Substitutions in a minibinder for a response regulator

The target is a response regulator transcription factor from uncultured Acetatifactor sp.

Target sequence: CGSSERDSMDRTGGAPRVLIIDDDPFKKIGIQKALEFCGVREIVKAKNQQMGFDIIYAGQRDEKPVELIVTDMNYPLDSGMPEDPDAGFRLIERLRRENLEIPVIICSSLNYNVPEILGCVWYNELCDMNGEFRKILERFRKA

Starting binder: PQRELRQLRRMIERSEQILEEAEAGGIPEEFLEAYRAARDARRDAREVYRELRDGADLEELLDIVSELYDAINEYNRAKREYEEAQAQQ

Modelled complex:
């Protein structure tokens, strides 16, 4: 078979390192499965935005950079804080402010038209996200 | 774990919606095995849901959710491949 479908994101078993920022553990399982279907092998998870940035900067320090972020819109900005309904927007703004050029995919129960993102994947429990993630990641990889 | 149990119940209900189309129209031989695996995963999730309502174990919840995702994803893949092959005839 030889990967006729093209496992286009992964040539070294984890070359594109993806960070998922979401406080829903079941949803993160679903996102991870979709990313793995698309060939992503290195996935790290954060339950709040500050943990996400700690991971981003640790990756840069360790020369294992986060190369793609999948974010929800609603999650806490830091440990012990309530959910922030605009957390995904604040993530995008902070990335820009801190000069971090990391592509962002929003995965949410609502569709968002945000010009700064790579794409938006609609989420519902057990929805088939594989095709949507594949379409977005194929653009990312071929770019 | 009451929030997580409500989420699992919704996922079980969603799996029912996903499989209902196949059950209503008959299941082509080409993805019958994937359908059966997904049906069985839904049954197993229901059994876990009942057990955890009586004594919650978060790790078992995460395991069954992962198994349910795997089975439904494989069913969706097999069905999509069949439908794409039919559309190209």
């Amino acid at each position: 078979c030889g990967s006729s479908e093209r496992d286009s994101m992964d040539r070294t078993g984890g070359a594109p390192r993806v960070l998922i920022i979401d406080d829903d553990p079941f949803k993160k399982i679903g996102i991870q499965k979709a990313l793995e279907f698309c060939g992503v092998r290195e996935i790290v998870k954060a339950k709040n935005q500050q943990m996400g940035f700690d991971i981003i900067y640790a990756g840069q320090r360790d020369e294992k950079p986060v190369e793609l972020i999948v974010t929800d819109m609603n999650y806490p900005l830091d440990s012990g804080m309530p959910e922030d309904p605009d957390a995904g927007f604040r993530l995008i703004e902070r990335l820009r402010r801190e000069n971090l050029e990391i592509p962002v995919i929003i995965c949410s129960s609502l569709n968002y038209n945000v010009p700064e993102i790579l794409g938006c994947v609609w989420y519902n429990e057990l929805c088939d996200m594989n095709g949507e993630f594949r379409k977005i990641l194929e653009r990312f990889r071929k770019a | 774990p009451q929030r997580e149990l409500r989420q699992l119940r919704r996922m079980i209900e969603r799996s029912e919606q996903i499989l209902e189309e196949a059950e209503a129209g008959g299941i082509p031989e080409e993805f019958l095995e994937a359908y059966r695996a997904a049906r069985d995963a839904r049954r197993d999730a229901r059994e876990v849901y009942r057990e955890l309502r009586d004594g919650a174990d978060l790790e078992e919840l995460l395991d069954i959710v992962s198994e349910l995702y795997d089975a439904i994803n494989e069913y969706n893949r097999a069905k999509r491949e069949y439908e794409e092959a039919q559309a190209q005839q």

All structures and binding effects here are computed, not measured.

Trial 1. Problem: In the starting binder, our current lead, Y69 on helix 3 rests against target I29, G30 and L126 and hydrogen-bonds to target Y123. Is any binding penalty predicted from Y69->D? Solution: Yes, a large one. The variant cannot be docked reliably. A short, charged aspartate probably replaces neither the ring's nonpolar surface nor its reach.

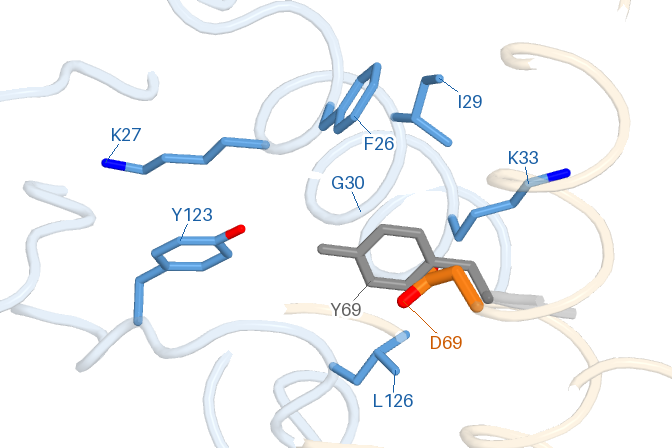
Y69->D overlaid on the earlier pose near target I29, G30, Y123 and L126, with the old side chain gray, the new orange and target residues blue. These views use one predicted model apiece and draw its polar contacts as dashes; the description keeps to bonds found in a majority of the models.

Trial 2. Problem: Binder N76, on helix 3, grazes target D128. With N76->D, would the binder be expected to hold on more firmly? Solution: No, far less firmly. Its placement becomes uncertain, plausibly because the new negative charge repels D128.

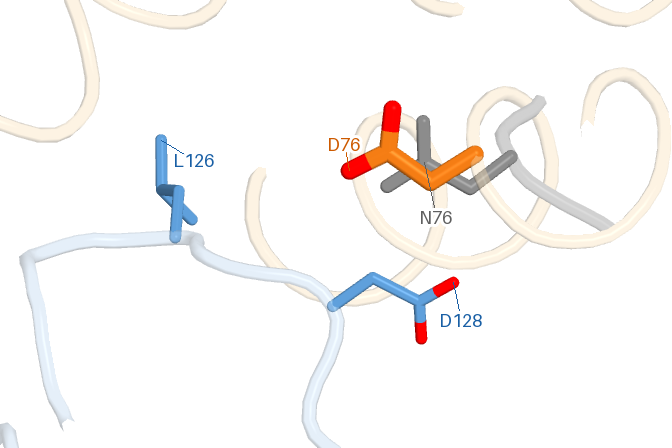
N76->D overlaid on the earlier pose, with target L126 and D128.

Trial 3. Problem: Binder D70, also on helix 3, lies against target K33 and forms a salt bridge with it. Is the D70->M variant a poorer predicted binder than the current lead? Solution: Yes, much poorer. No dependable binding mode emerges. Methionine is uncharged, so losing the bridge is a likely contributor.

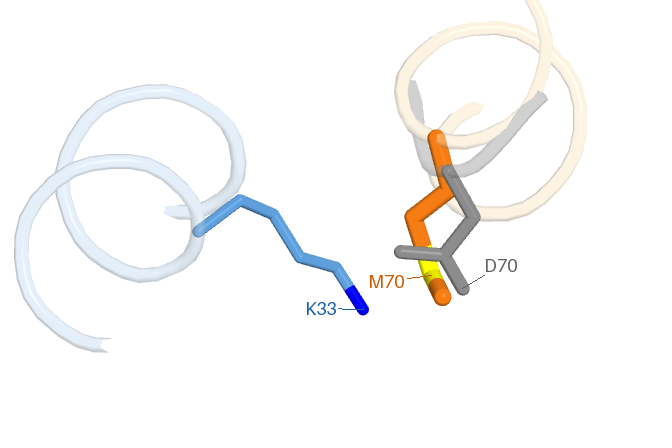
D70->M overlaid on the earlier pose, with target K33.

Trial 4. Problem: D70->N swaps the same partner of target K33 for an amide. Is predicted binding preserved, improved or reduced? Solution: Reduced, and the arrangement of the complex is unclear. Asparagine has nearly the shape of aspartate, which suggests that the charge matters.

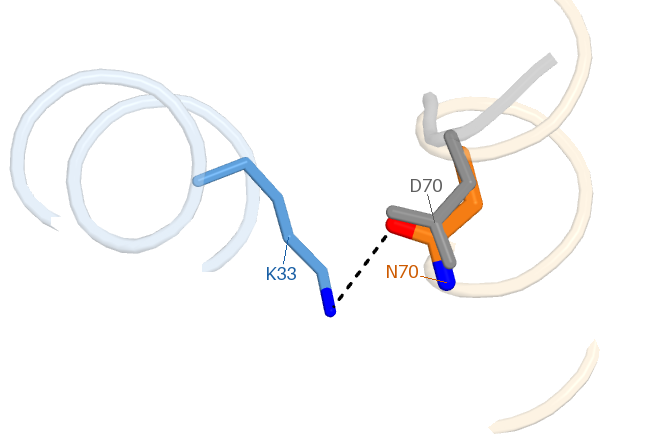
D70->N beside target K33.

Trial 5. Problem: Binder R80, late in helix 3, forms a salt bridge with target D128. Does R80->Y carry a predicted binding penalty? Solution: Yes, a clear one. The model settles on no trustworthy orientation. A neutral ring may suit this acidic spot less well than a flexible, positive side chain.

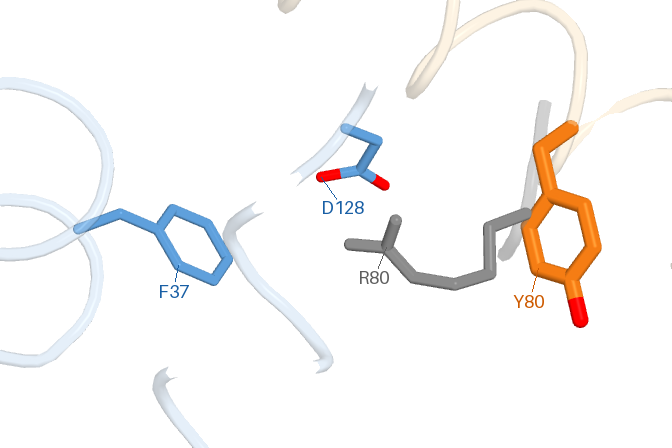
R80->Y with target F37 and D128.

Trial 6. Problem: Binder S66, on helix 3, hydrogen-bonds to target K33. Would S66->N give a firmer modelled hold? Solution: No, a looser one, with the binder's position left in doubt. Asparagine can also accept hydrogen bonds, so its extra bulk may be the difficulty.

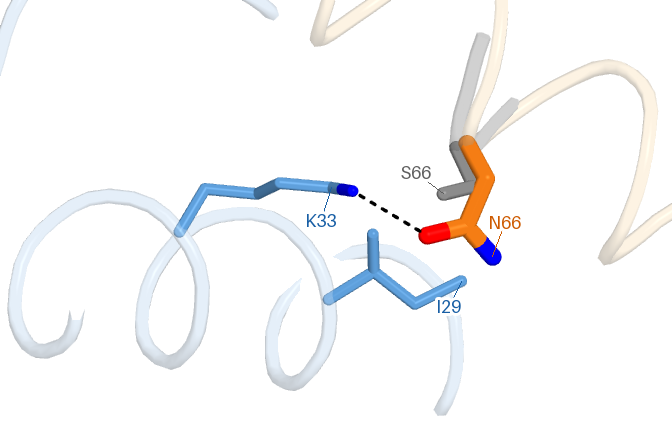
S66->N with target I29 and K33.

Trial 7. Problem: D70->E lengthens the binder acid that pairs with target K33. Is this variant predicted to bind more poorly than the current lead? Solution: Yes, far more poorly, and it finds no convincing fit. Taken with methionine and asparagine, this suggests that the site needs both a negative charge and a short reach.

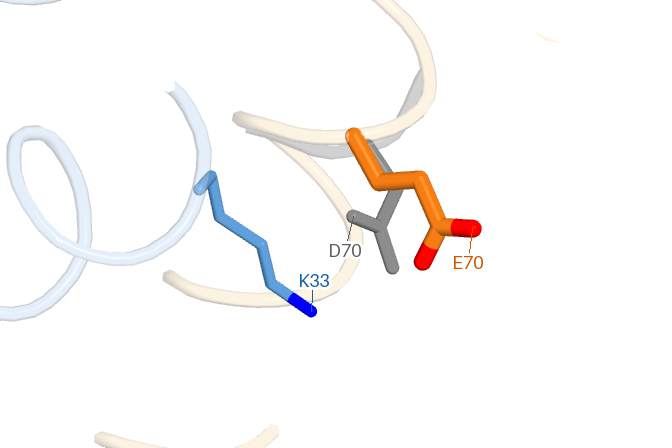
D70->E beside target K33.

Trial 8. Problem: Binder L61, on helix 3, nestles against target F26. Following L61->F, is computed binding preserved, improved or reduced? Solution: Reduced. The complex is not modelled with confidence. Both side chains are nonpolar, so the rigid ring may simply fit less well around F26.

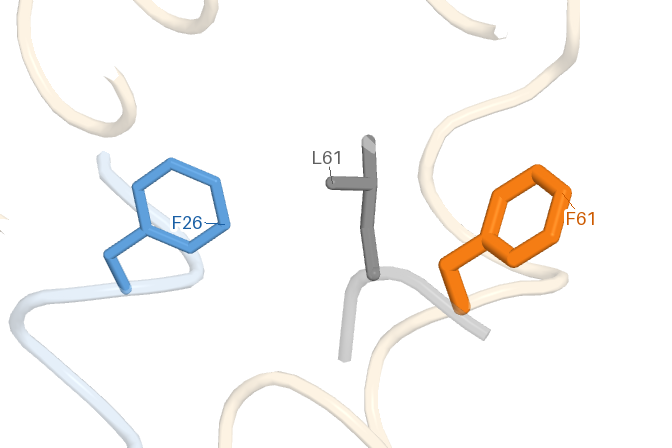
L61->F beside target F26.

Trial 9. Problem: R80->K puts another base in place of the binder arginine that bridges to target D128. Any predicted binding penalty? Solution: None, and no bonus either, so the current lead stays. K80 makes no lasting contact with the target. The bridge itself thus seems dispensable, although the tyrosine result hints that positive charge or flexibility helps here.

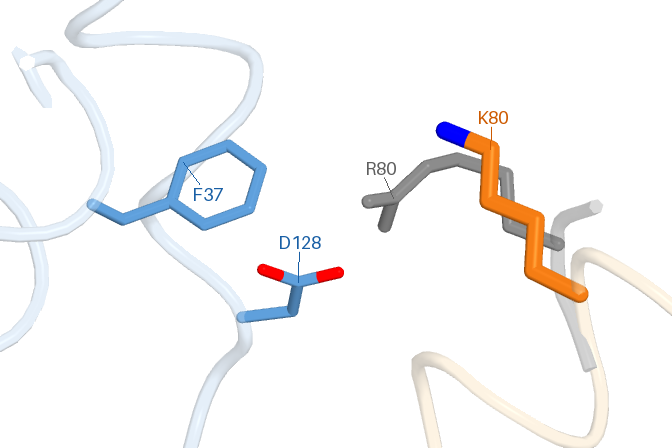
R80->K with target F37 and D128.

Trial 10. Problem: Binder Q7, on helix 1, hydrogen-bonds to target D24 and leans on target F26. Had Q7->T been made, would the modelled grip be firmer? Solution: Yes, much firmer, and this variant becomes the current lead. T7 only brushes target Y123, but binder R3 now forms a salt bridge with target D23 and touches target D24, which binder E4 also approaches. Binder R10 loses its bridge to target E125, and binder L68 and Y69 leave target L126. The smaller side chain may let helix 1 settle differently, bringing R3 to the acidic loop.

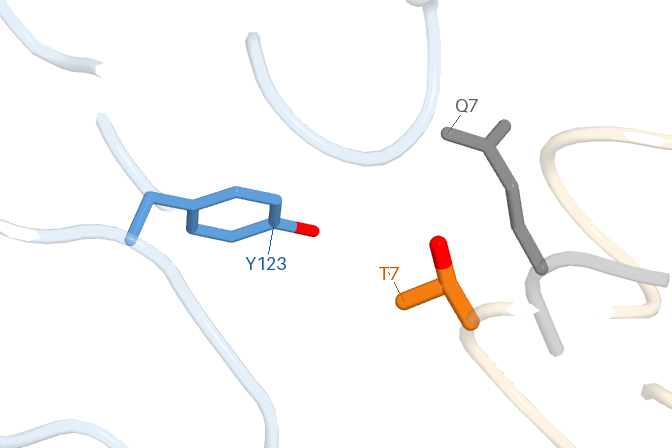
Q7->T near target Y123, with the old binder overlaid on the new pose.

Trial 11. Problem: Binder E4, on helix 1, touches target F26 and sits near the like charge of target D24. Does adding E4->Q make a poorer predicted binder than the current lead? Solution: No, a better one, and the new current lead carries both substitutions. Q4 keeps the F26 contact and both touches and hydrogen-bonds to D24. Binder R3 stops resting on D24, while binder Y69 gains packing against target Y123. The amide probably turns a repulsion into an attraction at little change in size.

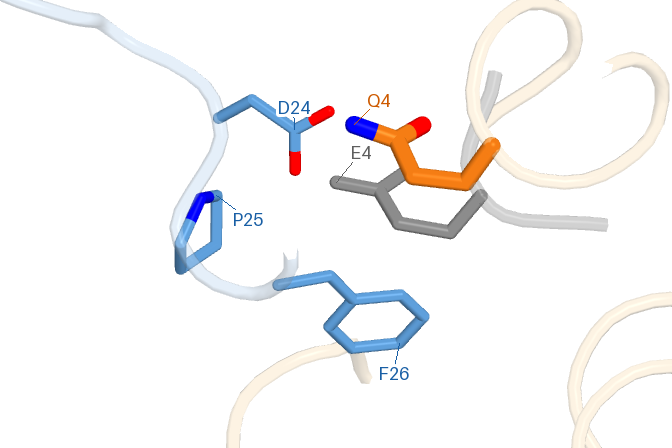
E4->Q with target D24, P25 and F26.

Trial 12. Problem: In the current lead, binder T7 sits against target Y123. Is predicted binding preserved, improved or reduced by T7->N? Solution: Greatly reduced. N7 only skims target D24 and F26, and binder Y69 also loses its packing on Y123. Threonine's compact, partly nonpolar branch appears to suit this spot better than either amide, asparagine or glutamine.

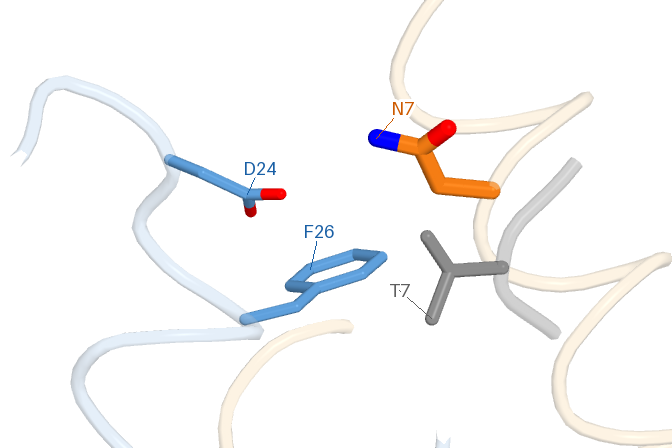
T7->N near target D24 and F26, with the old binder overlaid on the new pose.

Trial 13. Problem: Binder E67, on helix 3, has no persistent contact with the target. Is a binding penalty expected from E67->R? Solution: Yes, a heavy one. R67 makes no regular contact either, yet binder Q4 loses target D24 and binder T7 moves from target Y123 to F26. The contacts do not explain how this charge reversal acts from a distance.

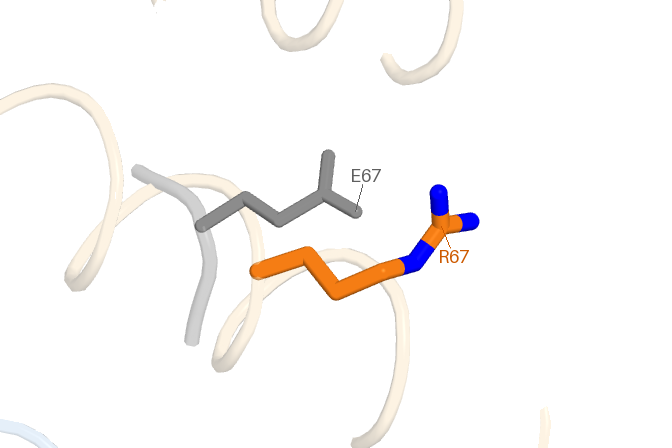
E67->R, with no target residue near enough to show.

Trial 14. Problem: Binder N76 now hydrogen-bonds to the backbone of target L126 and C127 and rests on target D128. Would N76->L be predicted to hold the target more firmly? Solution: No, far less firmly. L76 disengages, and binder T7 leaves target Y123 to replace binder Q4 at target D24. Leucine's side chain cannot donate hydrogen bonds, nor can the aspartate tried earlier, so the amide is probably what this loop needs.

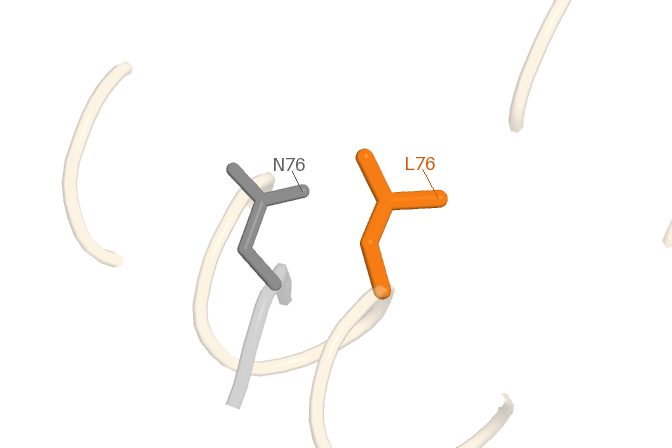
N76->L, with the old binder overlaid on the new pose and no target residue near enough to show.

Trial 15. Problem: Binder R3, at the start of helix 1, forms salt bridges with target D23 and E83. Is the R3->Q variant a poorer modelled binder than the current lead? Solution: Yes, poorer by a wide margin. Q3 makes only glancing contact with target D24. Shorter and neutral, it presumably cannot anchor the helix to this acidic cluster.

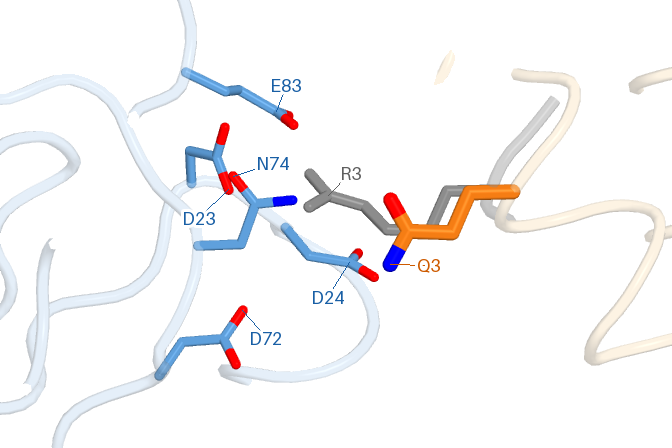
R3->Q near target D23, D24 and E83.

Trial 16. Problem: Binder V65, on helix 3, fits against target F26 and I29. After V65->Y, is expected binding preserved, improved or reduced? Solution: Sharply reduced. Y65 keeps F26 but loses I29, and the binder shifts. Binder R10 regains target E125, but binder Q4 and T7 part from target D24 and Y123, respectively. The ring is likely too large for valine's space.

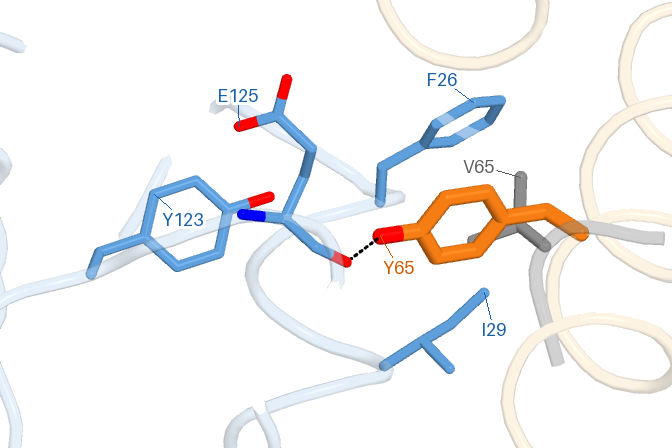
V65->Y with target F26, I29, Y123 and E125.

Trial 17. Problem: Binder L61 still lies against target F26. Any computed binding penalty from L61->K? Solution: Yes, a severe one. K61 has no stable contact with the target, and binder T7 trades target Y123 for F26 and E125. A charged tip probably suits the F26 ring poorly; with the phenylalanine result, this points to a need for an aliphatic side chain of leucine's size.

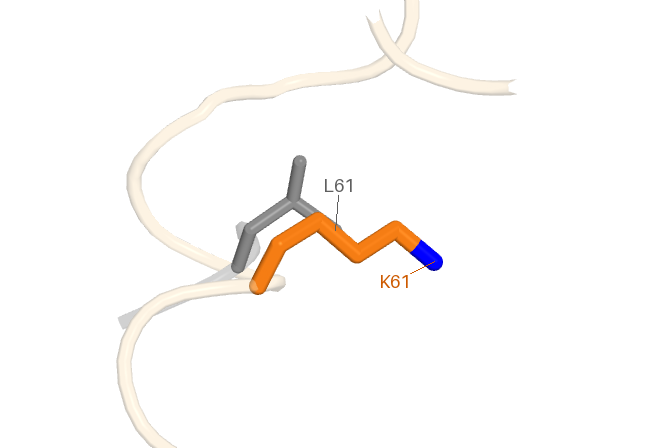
L61->K, with the old binder overlaid on the new pose and no target residue near enough to show.

Trial 18. Problem: Binder L52 reaches target F26 from helix 2. Would L52->R tighten the predicted hold? Solution: No, it loosens it greatly. R52 falls out of contact, binder Q4 loses target D24, and binder T7 swaps target Y123 for F26. Arginine likely disrupts the nonpolar lining around F26.

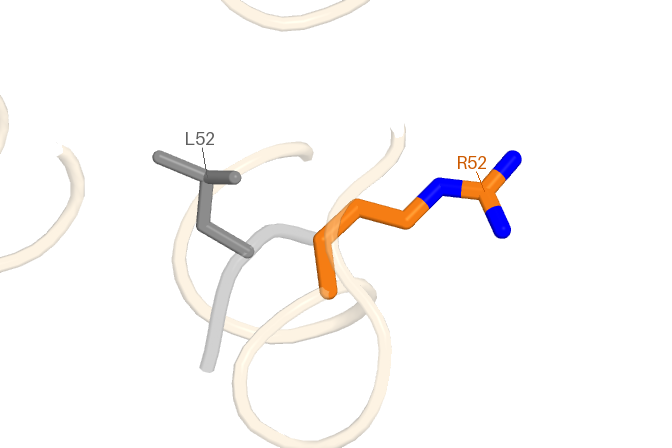
L52->R, with the old binder overlaid on the new pose and no target residue near enough to show.

The best design overall carries Q7->T and E4->Q. It has a confidently modelled interface and is predicted to bind far better than the starting binder.

Final binder: PQRQLRTLRRMIERSEQILEEAEAGGIPEEFLEAYRAARDARRDAREVYRELRDGADLEELLDIVSELYDAINEYNRAKREYEEAQAQQ

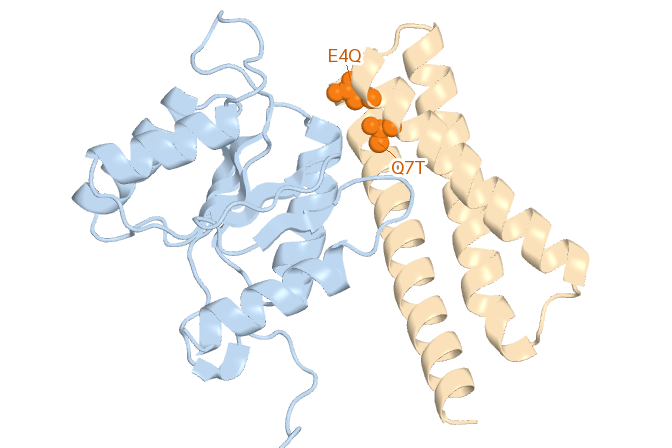
The final complex, with the target pale blue, the binder pale orange and the substituted side chains as orange spheres.

The predictions favor an aliphatic pocket around target F26, built from binder V48, L52, L58, L61, L62 and V65, with the last two also covering target I29. Binder Y69 spans target I29, G30, K33, Y123 and M129, while binder M11, R14, I72 and Y75 cover target L126. On helix 1, they favor arginine at position 3 for target D23 and E83, a neutral amide at 4 for target D24, and compact threonine at 7 for target Y123. On helix 3, they favor the short S66 and D70 for target K33, asparagine at 76 for the backbone of target L126 and C127, and arginine or lysine at 80. They disfavor charges or larger rings in the F26 pocket, acids facing target D24 or D128, longer side chains beside target K33, and arginine at binder position 67, even though it lies outside the interface.